User: How does the starting design sit on its target, a BlaI/MecI/CopY family transcriptional regulator from Streptosporangiaceae?

Target: MGTLERAIMEALWRQPGGLFAQDLAERLESRPATTTVLTVLVRLTKKGMVSRRRIGRAHLYEAAVAKDAVVAEAMRAALEEAGDVALAVQRFVGVVPPEVATALRDALEARDD

Starting binder: QSLLEILEDLAFILESLREEFLESNFDDEDDEIIDAFIDGDAGPVAGDPKYKLLYNVSQVFDSFFKAIKRLMKALQ

Backbone model:
Amino acid sequence: MGTLERAIMEALWRQPGGLFAQDLAERLESRPATTTVLTVLVRLTKKGMVSRRRIGRAHLYEAAVAKDAVVAEAMRAALEEAGDVALAVQRFVGVVPPEVATALRDALEARDD
Amino acid sequence: QSLLEILEDLAFILESLREEFLESNFDDEDDEIIDAFIDGDAGPVAGDPKYKLLYNVSQVFDSFFKAIKRLMKALQ
Repeated sequence: MGTLERAIMEALWRQPGGLFAQDLAERLESRPATTTVLTVLVRLTKKGMVSRRRIGRAHLYEAAVAKDAVVAEAMRAALEEAGDVALAVQRFVGVVPPEVATALRDALEARDD
Repeated sequence: QSLLEILEDLAFILESLREEFLESNFDDEDDEIIDAFIDGDAGPVAGDPKYKLLYNVSQVFDSFFKAIKRLMKALQ
């Protein structure tokens, strides 16, 4: 996911009620041109990551996927690229902070399989 | 009705025309061109007629968006 695509998704995740394209352009640090923002929004909509609805005289854009779901898929995809999944997981667990190790343990215990 | 409402309608029409322009002229095979436009760096597509079309039309749309925004601010 490109830099501007990520910045737009981050802005939409922070505003669950959605944002107009003008608001996105103004909120982004790079202050991109309106057509650049609209072009990215069309691409993200085609990918199913953004949806829009008409509110009066404008389109309101909102994230169509949760941030945690995007992160989880990225983690799954990274594991599929590993040659030795067990070793990759072992090394990952060895470097995570204690609060992450606790979260992993709790999630595995809750999974019940 | 009011001039502000007319400007809001025009902005909405321009957004819709921009979307139609993209959908009518570009498809999944044009990702490299779209990437170059989003990144602001033509790179290997600088001479491609589709990139030139995208860039030139976008400059026109941006000029209109800027003018409308400035006028709407002046009326508020």

Reply: The binder's three helices meet around the target helix carrying T35, L38, T39 and R43. Binder helix 1 also reaches the target's strands and loop residue R57. All structures and outcomes here are unverified predictions from a model, not measurements.

User: The first round combines E19D, I38V and D62E. Binder E19 forms a salt bridge with target R52, I38 touches target L4, T39 and V40, and D62 hydrogen-bonds to target T35. What happens?

Reply: The variant is far inferior by the score, with no reliable placement. Each edit changes a side chain's reach, but their effects cannot be separated.

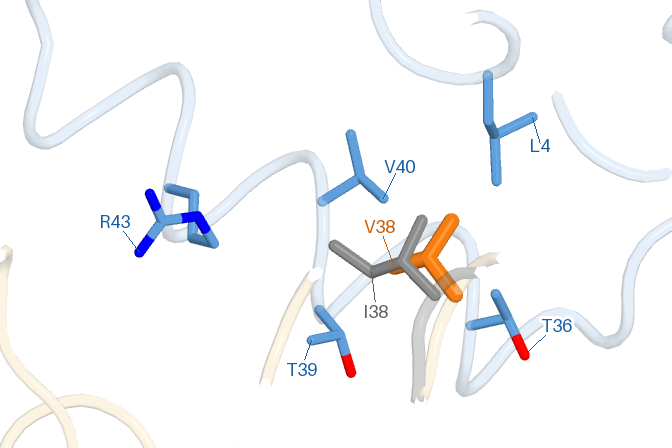
I38V near target L4, T36, T39, V40 and R43, with the old side chain gray, the new one orange and target residues blue. Throughout, dashed lines are the polar contacts of just the one model drawn; some don't hold up in repeat predictions, and the text doesn't count them.

User: What about E15A, where the helix 1 glutamate lies against target L38?

Reply: It is predicted to boost binding and becomes the baseline. A15 still touches L38, while binder E19 gains contact with L38 and hydrogen bonds to target H59 and Y61, although binder E8 and F12 give up some contacts. Alanine probably suits the leucine better than a charged group does.

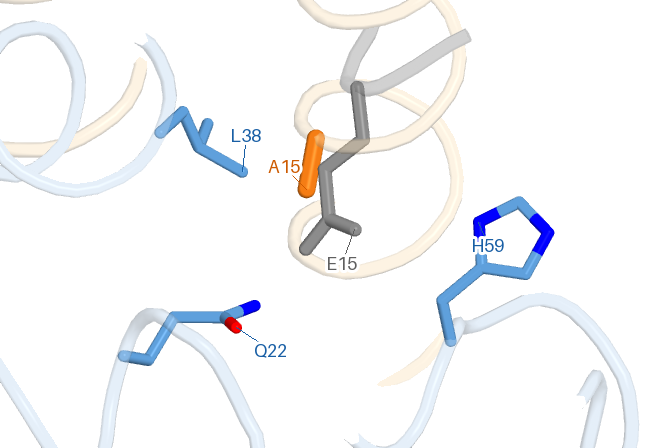
E15A near target Q22, L38 and H59.

User: Next come E19D, F37N and S58T. E19 bonds with target R52, H59 and Y61, F37 rests on target T36 and T39, and S58 grazes target T35.

Reply: A large predicted loss follows, and the pose is uncertain. Shorter reach at 19 or lost aromatic packing at 37 could contribute, but neither is isolated.

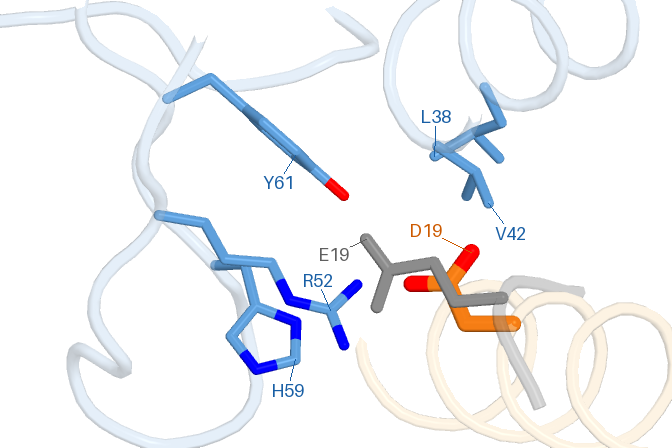
E19D overlaid on the earlier pose, near target L38, V42, R52, H59 and Y61.

User: And S58A alone, at that helix 3 serine beside target T35?

Reply: It is predicted to diminish binding sharply, leaving no dependable pose. So faint a contact does not explain the result.

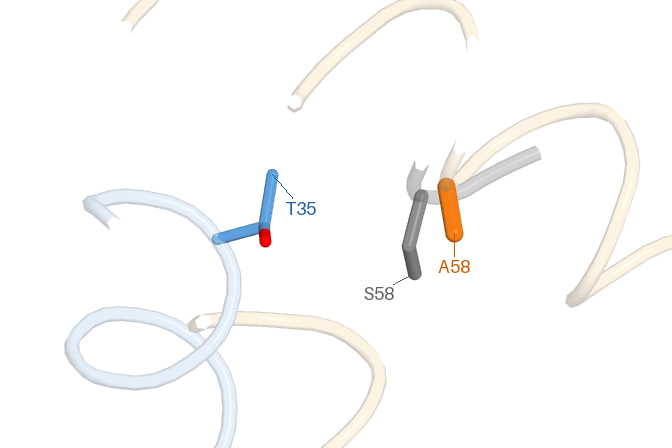
S58A overlaid on the earlier pose, near target T35.

User: K69S replaces a helix 3 lysine that only brushes target E26. How does it fare?

Reply: It is far inferior by the score. S69 makes no lasting contact, and helix 1 shifts: binder R18, L22 and E23 gain contacts, while D9, F12 and A15 lose theirs with target R57, A58 and L38, respectively. Why it shifts is unclear.

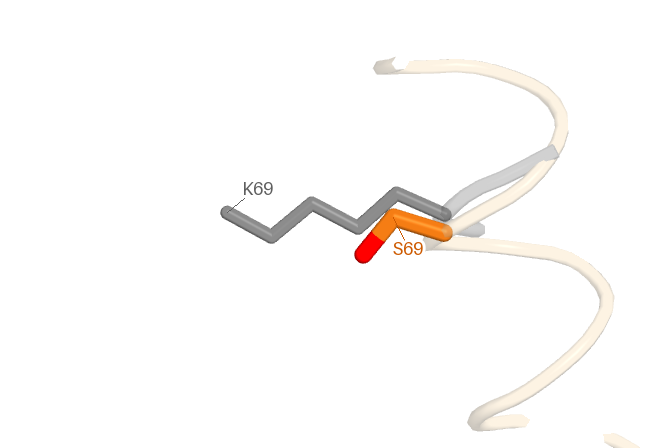
K69S with the old binder overlaid on the new pose and no target residue close enough to draw.

User: What does F65S do? The helix 3 ring lies on target T34, T35 and L38.

Reply: The predicted loss is large, with no trustworthy pose. Serine is likely too small and polar to cover that leucine and the threonine methyl groups.

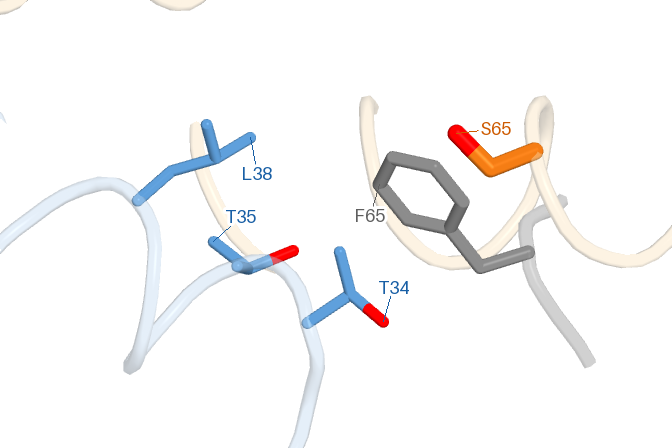
F65S near target T34, T35 and L38.

User: In helix 3, D62 hydrogen-bonds to both the backbone and side chain of target T35. What about D62A?

Reply: Predicted binding falls steeply, and the placement is unresolved. Alanine's side chain cannot accept those bonds, which probably help position the binder.

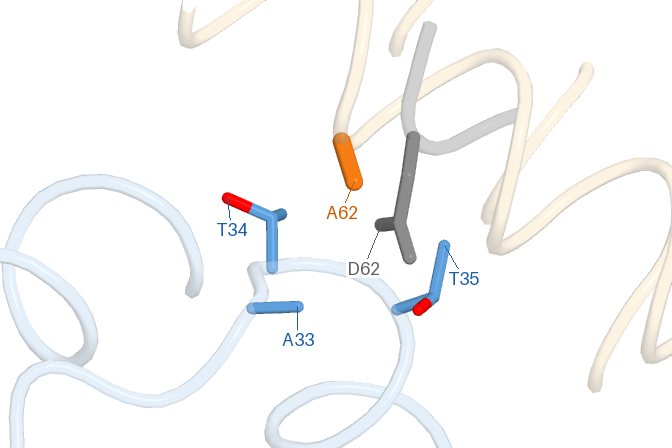
D62A overlaid on the earlier pose, near target A33, T34 and T35.

User: D35T changes a helix 2 aspartate that forms a salt bridge with target R43. The result?

Reply: It is far inferior by the score and lacks a convincing pose. Removing the charge may be costly in this particular baseline.

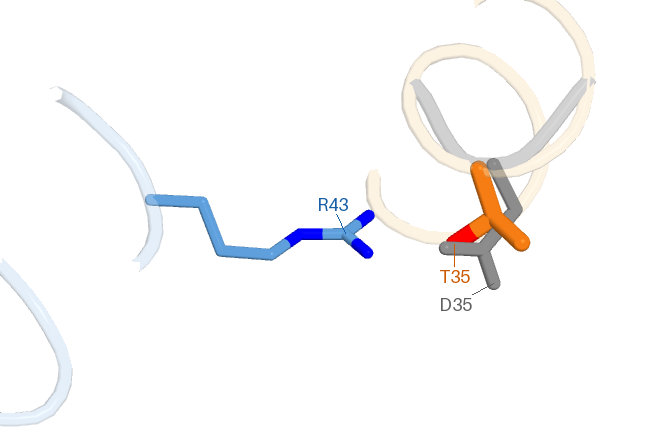
D35T overlaid on the earlier pose, near target R43.

User: How about S16I? This helix 1 serine hydrogen-bonds to the backbone of target R57.

Reply: It brings a predicted gain and joins E15A in the baseline. I16 settles against target A58 and H59, and that nonpolar packing apparently outweighs the lost hydrogen bond.

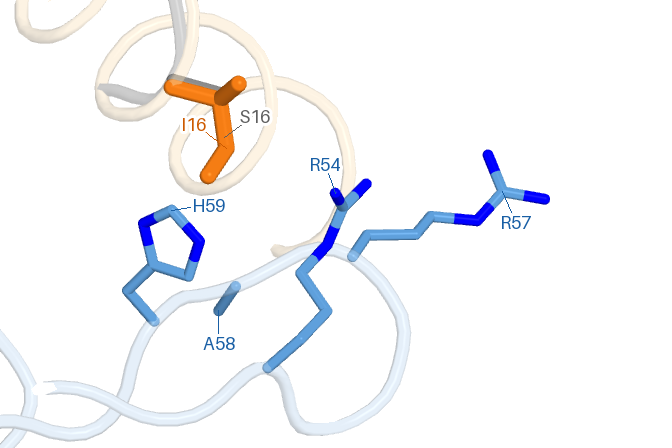
S16I near target R54, R57, A58 and H59.

User: Nearby, binder I13 touches target R57. What does I13L do?

Reply: It is predicted to diminish binding greatly. L13 has no consistent target contact, binder D9 loses its packing on R57, and F12 leaves target F20 and A58, despite new contacts elsewhere. Isoleucine's branching near the backbone may help seat this part of helix 1.

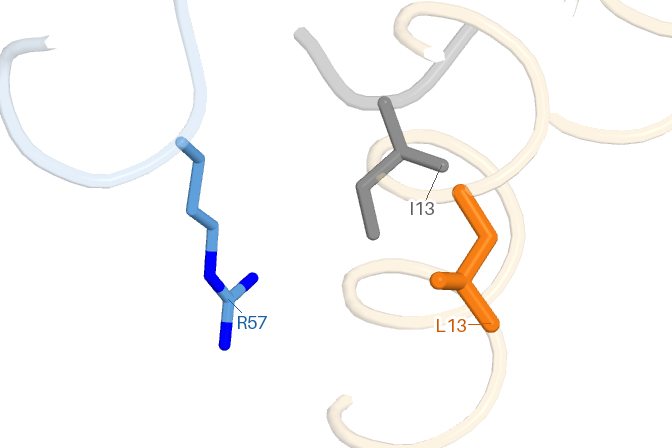
I13L near target R57.

User: And D31G? Binder D31, in helix 2, holds target R43 through a salt bridge and a backbone hydrogen bond.

Reply: That is a large predicted loss. G31 only skims R43. Glycine removes the charge and may also loosen the helix.

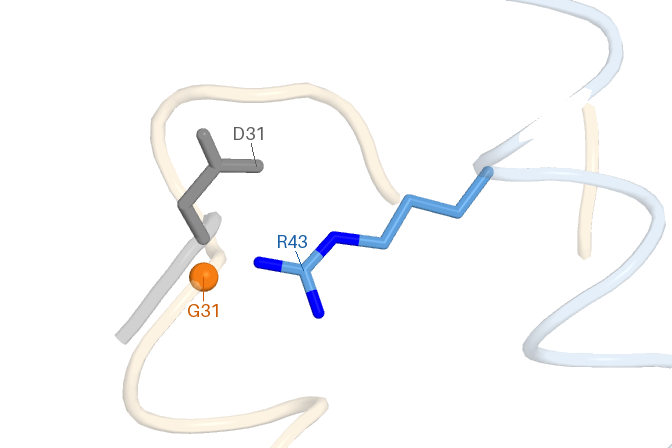
D31G near target R43.

User: Binder K69 forms a salt bridge with target E26 in the current baseline. What about K69F?

Reply: The variant is far inferior by the score, with no clear pose. Phenylalanine cannot pair with E26, though that bridge comes and goes between baselines and may not be the explanation.

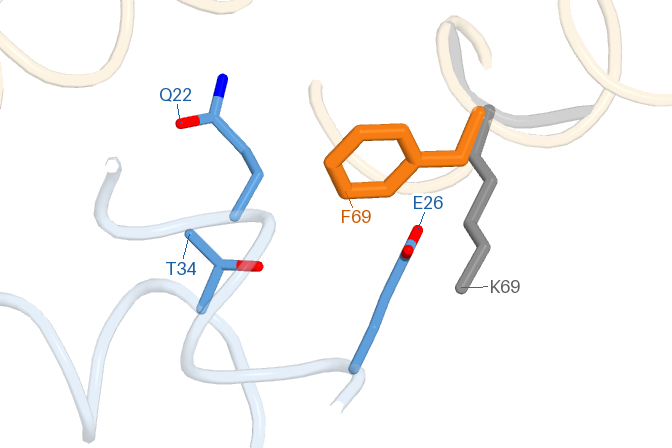
K69F overlaid on the earlier pose, near target Q22, E26 and T34.

User: Now F12S, F37N and F65H together. F12 contacts target F20, Q22, R57 and A58; F37 covers target T36 and T39; F65 covers target T34, T35 and L38.

Reply: Binding is predicted to diminish sharply, and no firm pose emerges. Every helix trades a phenylalanine for something more polar, probably weakening the packing, but individual costs are unknown.

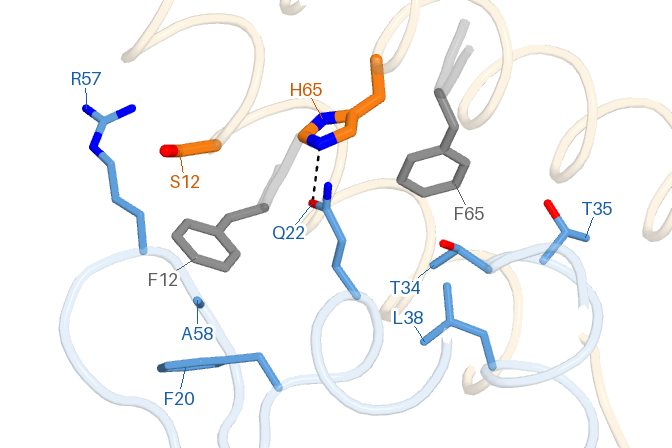
F12S and F65H near target F20, Q22, T34, T35, L38, R57 and A58.

User: What about E23D, I34E and F65Y? Binder E23 pairs with target R52, I34 lies on target T39 and R43, and F65 still covers its patch around target L38.

Reply: Together they give a large predicted loss and an uncertain placement. The shorter acid, the new charge or the added hydroxyl could each be responsible.

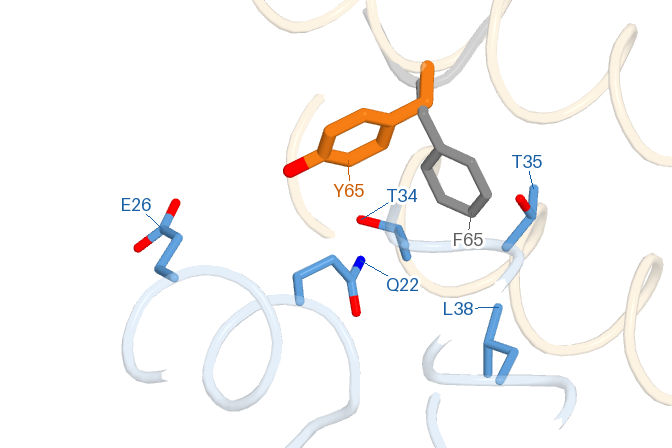
F65Y overlaid on the earlier pose, near target Q22, E26, T34, T35 and L38.

User: Consider A11G, R18F and D35T. A11's backbone hydrogen-bonds to target Q22, R18 touches target T35 and L38 and hydrogen-bonds to T39, and D35 pairs with target R43.

Reply: This variant is superior by the score, and all three edits enter the baseline. G11 keeps the backbone bond, F18 lies on target T35 and L38 without bonding to T39, and binder T35 hydrogen-bonds to R43. Binder S58 packs closer to target T35, while F37 leaves target T36.

An aromatic ring plausibly suits the patch beneath position 18, but no edit can be credited alone. D35T fared badly by itself on an earlier baseline, so its effect seems to depend on context.

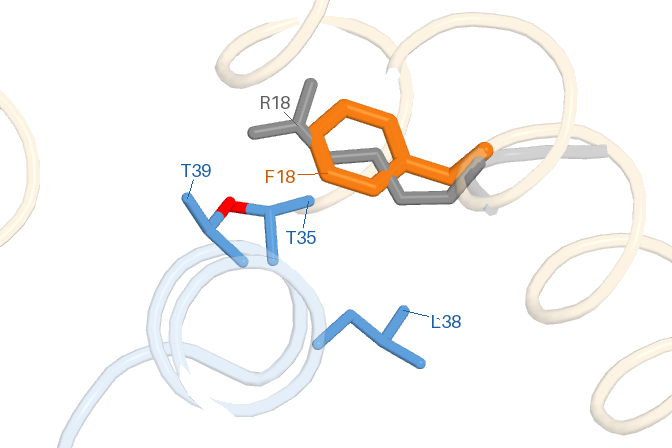
R18F near target T35, L38 and T39.

User: E19K reverses a charge. Binder E19 touches target L38, V42 and H59, pairs with R52 and hydrogen-bonds to H59 and Y61. What follows?

Reply: The score is essentially unchanged, so the baseline keeps E19. K19 touches V42, R52 and H59, but loses the polar bonds and brings a positive charge near R52. Binder I13 and I16 also lose contacts. The contacts do not explain this tolerance, though a long side chain may matter more than its charge.

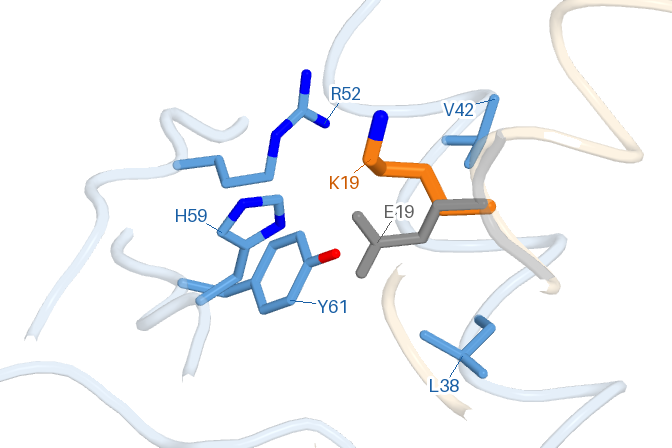
E19K near target L38, V42, R52, H59 and Y61.

User: And K69Y, with the binder's lysine now just grazing target E26?

Reply: Predicted binding is about level, and the baseline stays. Y69 likewise only grazes E26. Serine and phenylalanine were tried on different baselines, so the contrast cannot be assigned to tyrosine's chemistry.

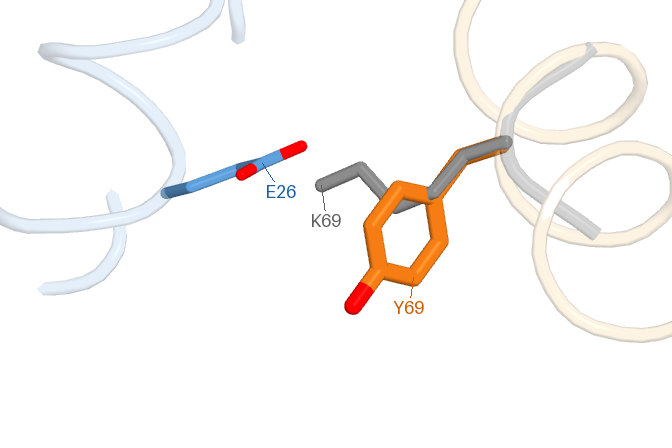
K69Y near target E26.

User: Which design is best overall?

Reply: The one carrying A11G, E15A, S16I, R18F and D35T. It is far superior to the start by the score, and its interface is predicted with confidence.

Final binder: QSLLEILEDLGFILAILFEEFLESNFDDEDDEIITAFIDGDAGPVAGDPKYKLLYNVSQVFDSFFKAIKRLMKALQ

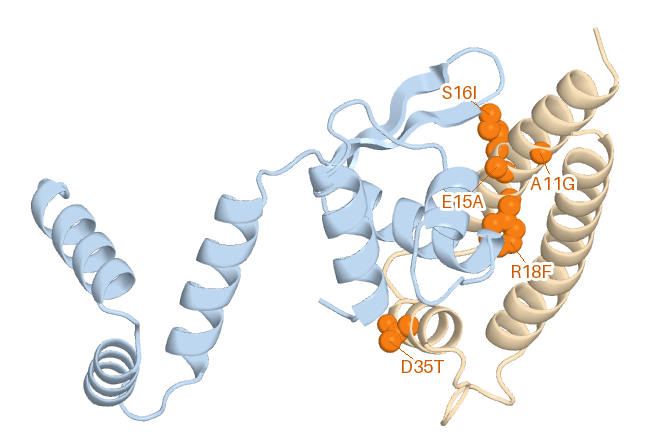
The final complex, with the target pale blue, the binder pale orange and side chains that differ from the start as orange spheres.

User: What does this target want from a binder?

Reply: The predictions favor nonpolar cover around target T35 and L38, with a small alanine at binder position 15 and phenylalanine at 65. They favor isoleucine at 13 against target R57 and at 16 against target A58 and H59. Binder F12, F18, F37 and I38 add packing, though none was tested alone.

Among polar contacts, they favor aspartate at 62 for target T35 and at 31 for target R43, plus serine at 58 for unclear reasons. Binder E19 bonds with target R52, H59 and Y61, yet lysine is tolerated there.

The predictions argue against stripping side chains at 31, 62 or 65, introducing D35T alone, or putting serine or phenylalanine at 69. Even edits as mild as I13L and S58A carry large predicted losses.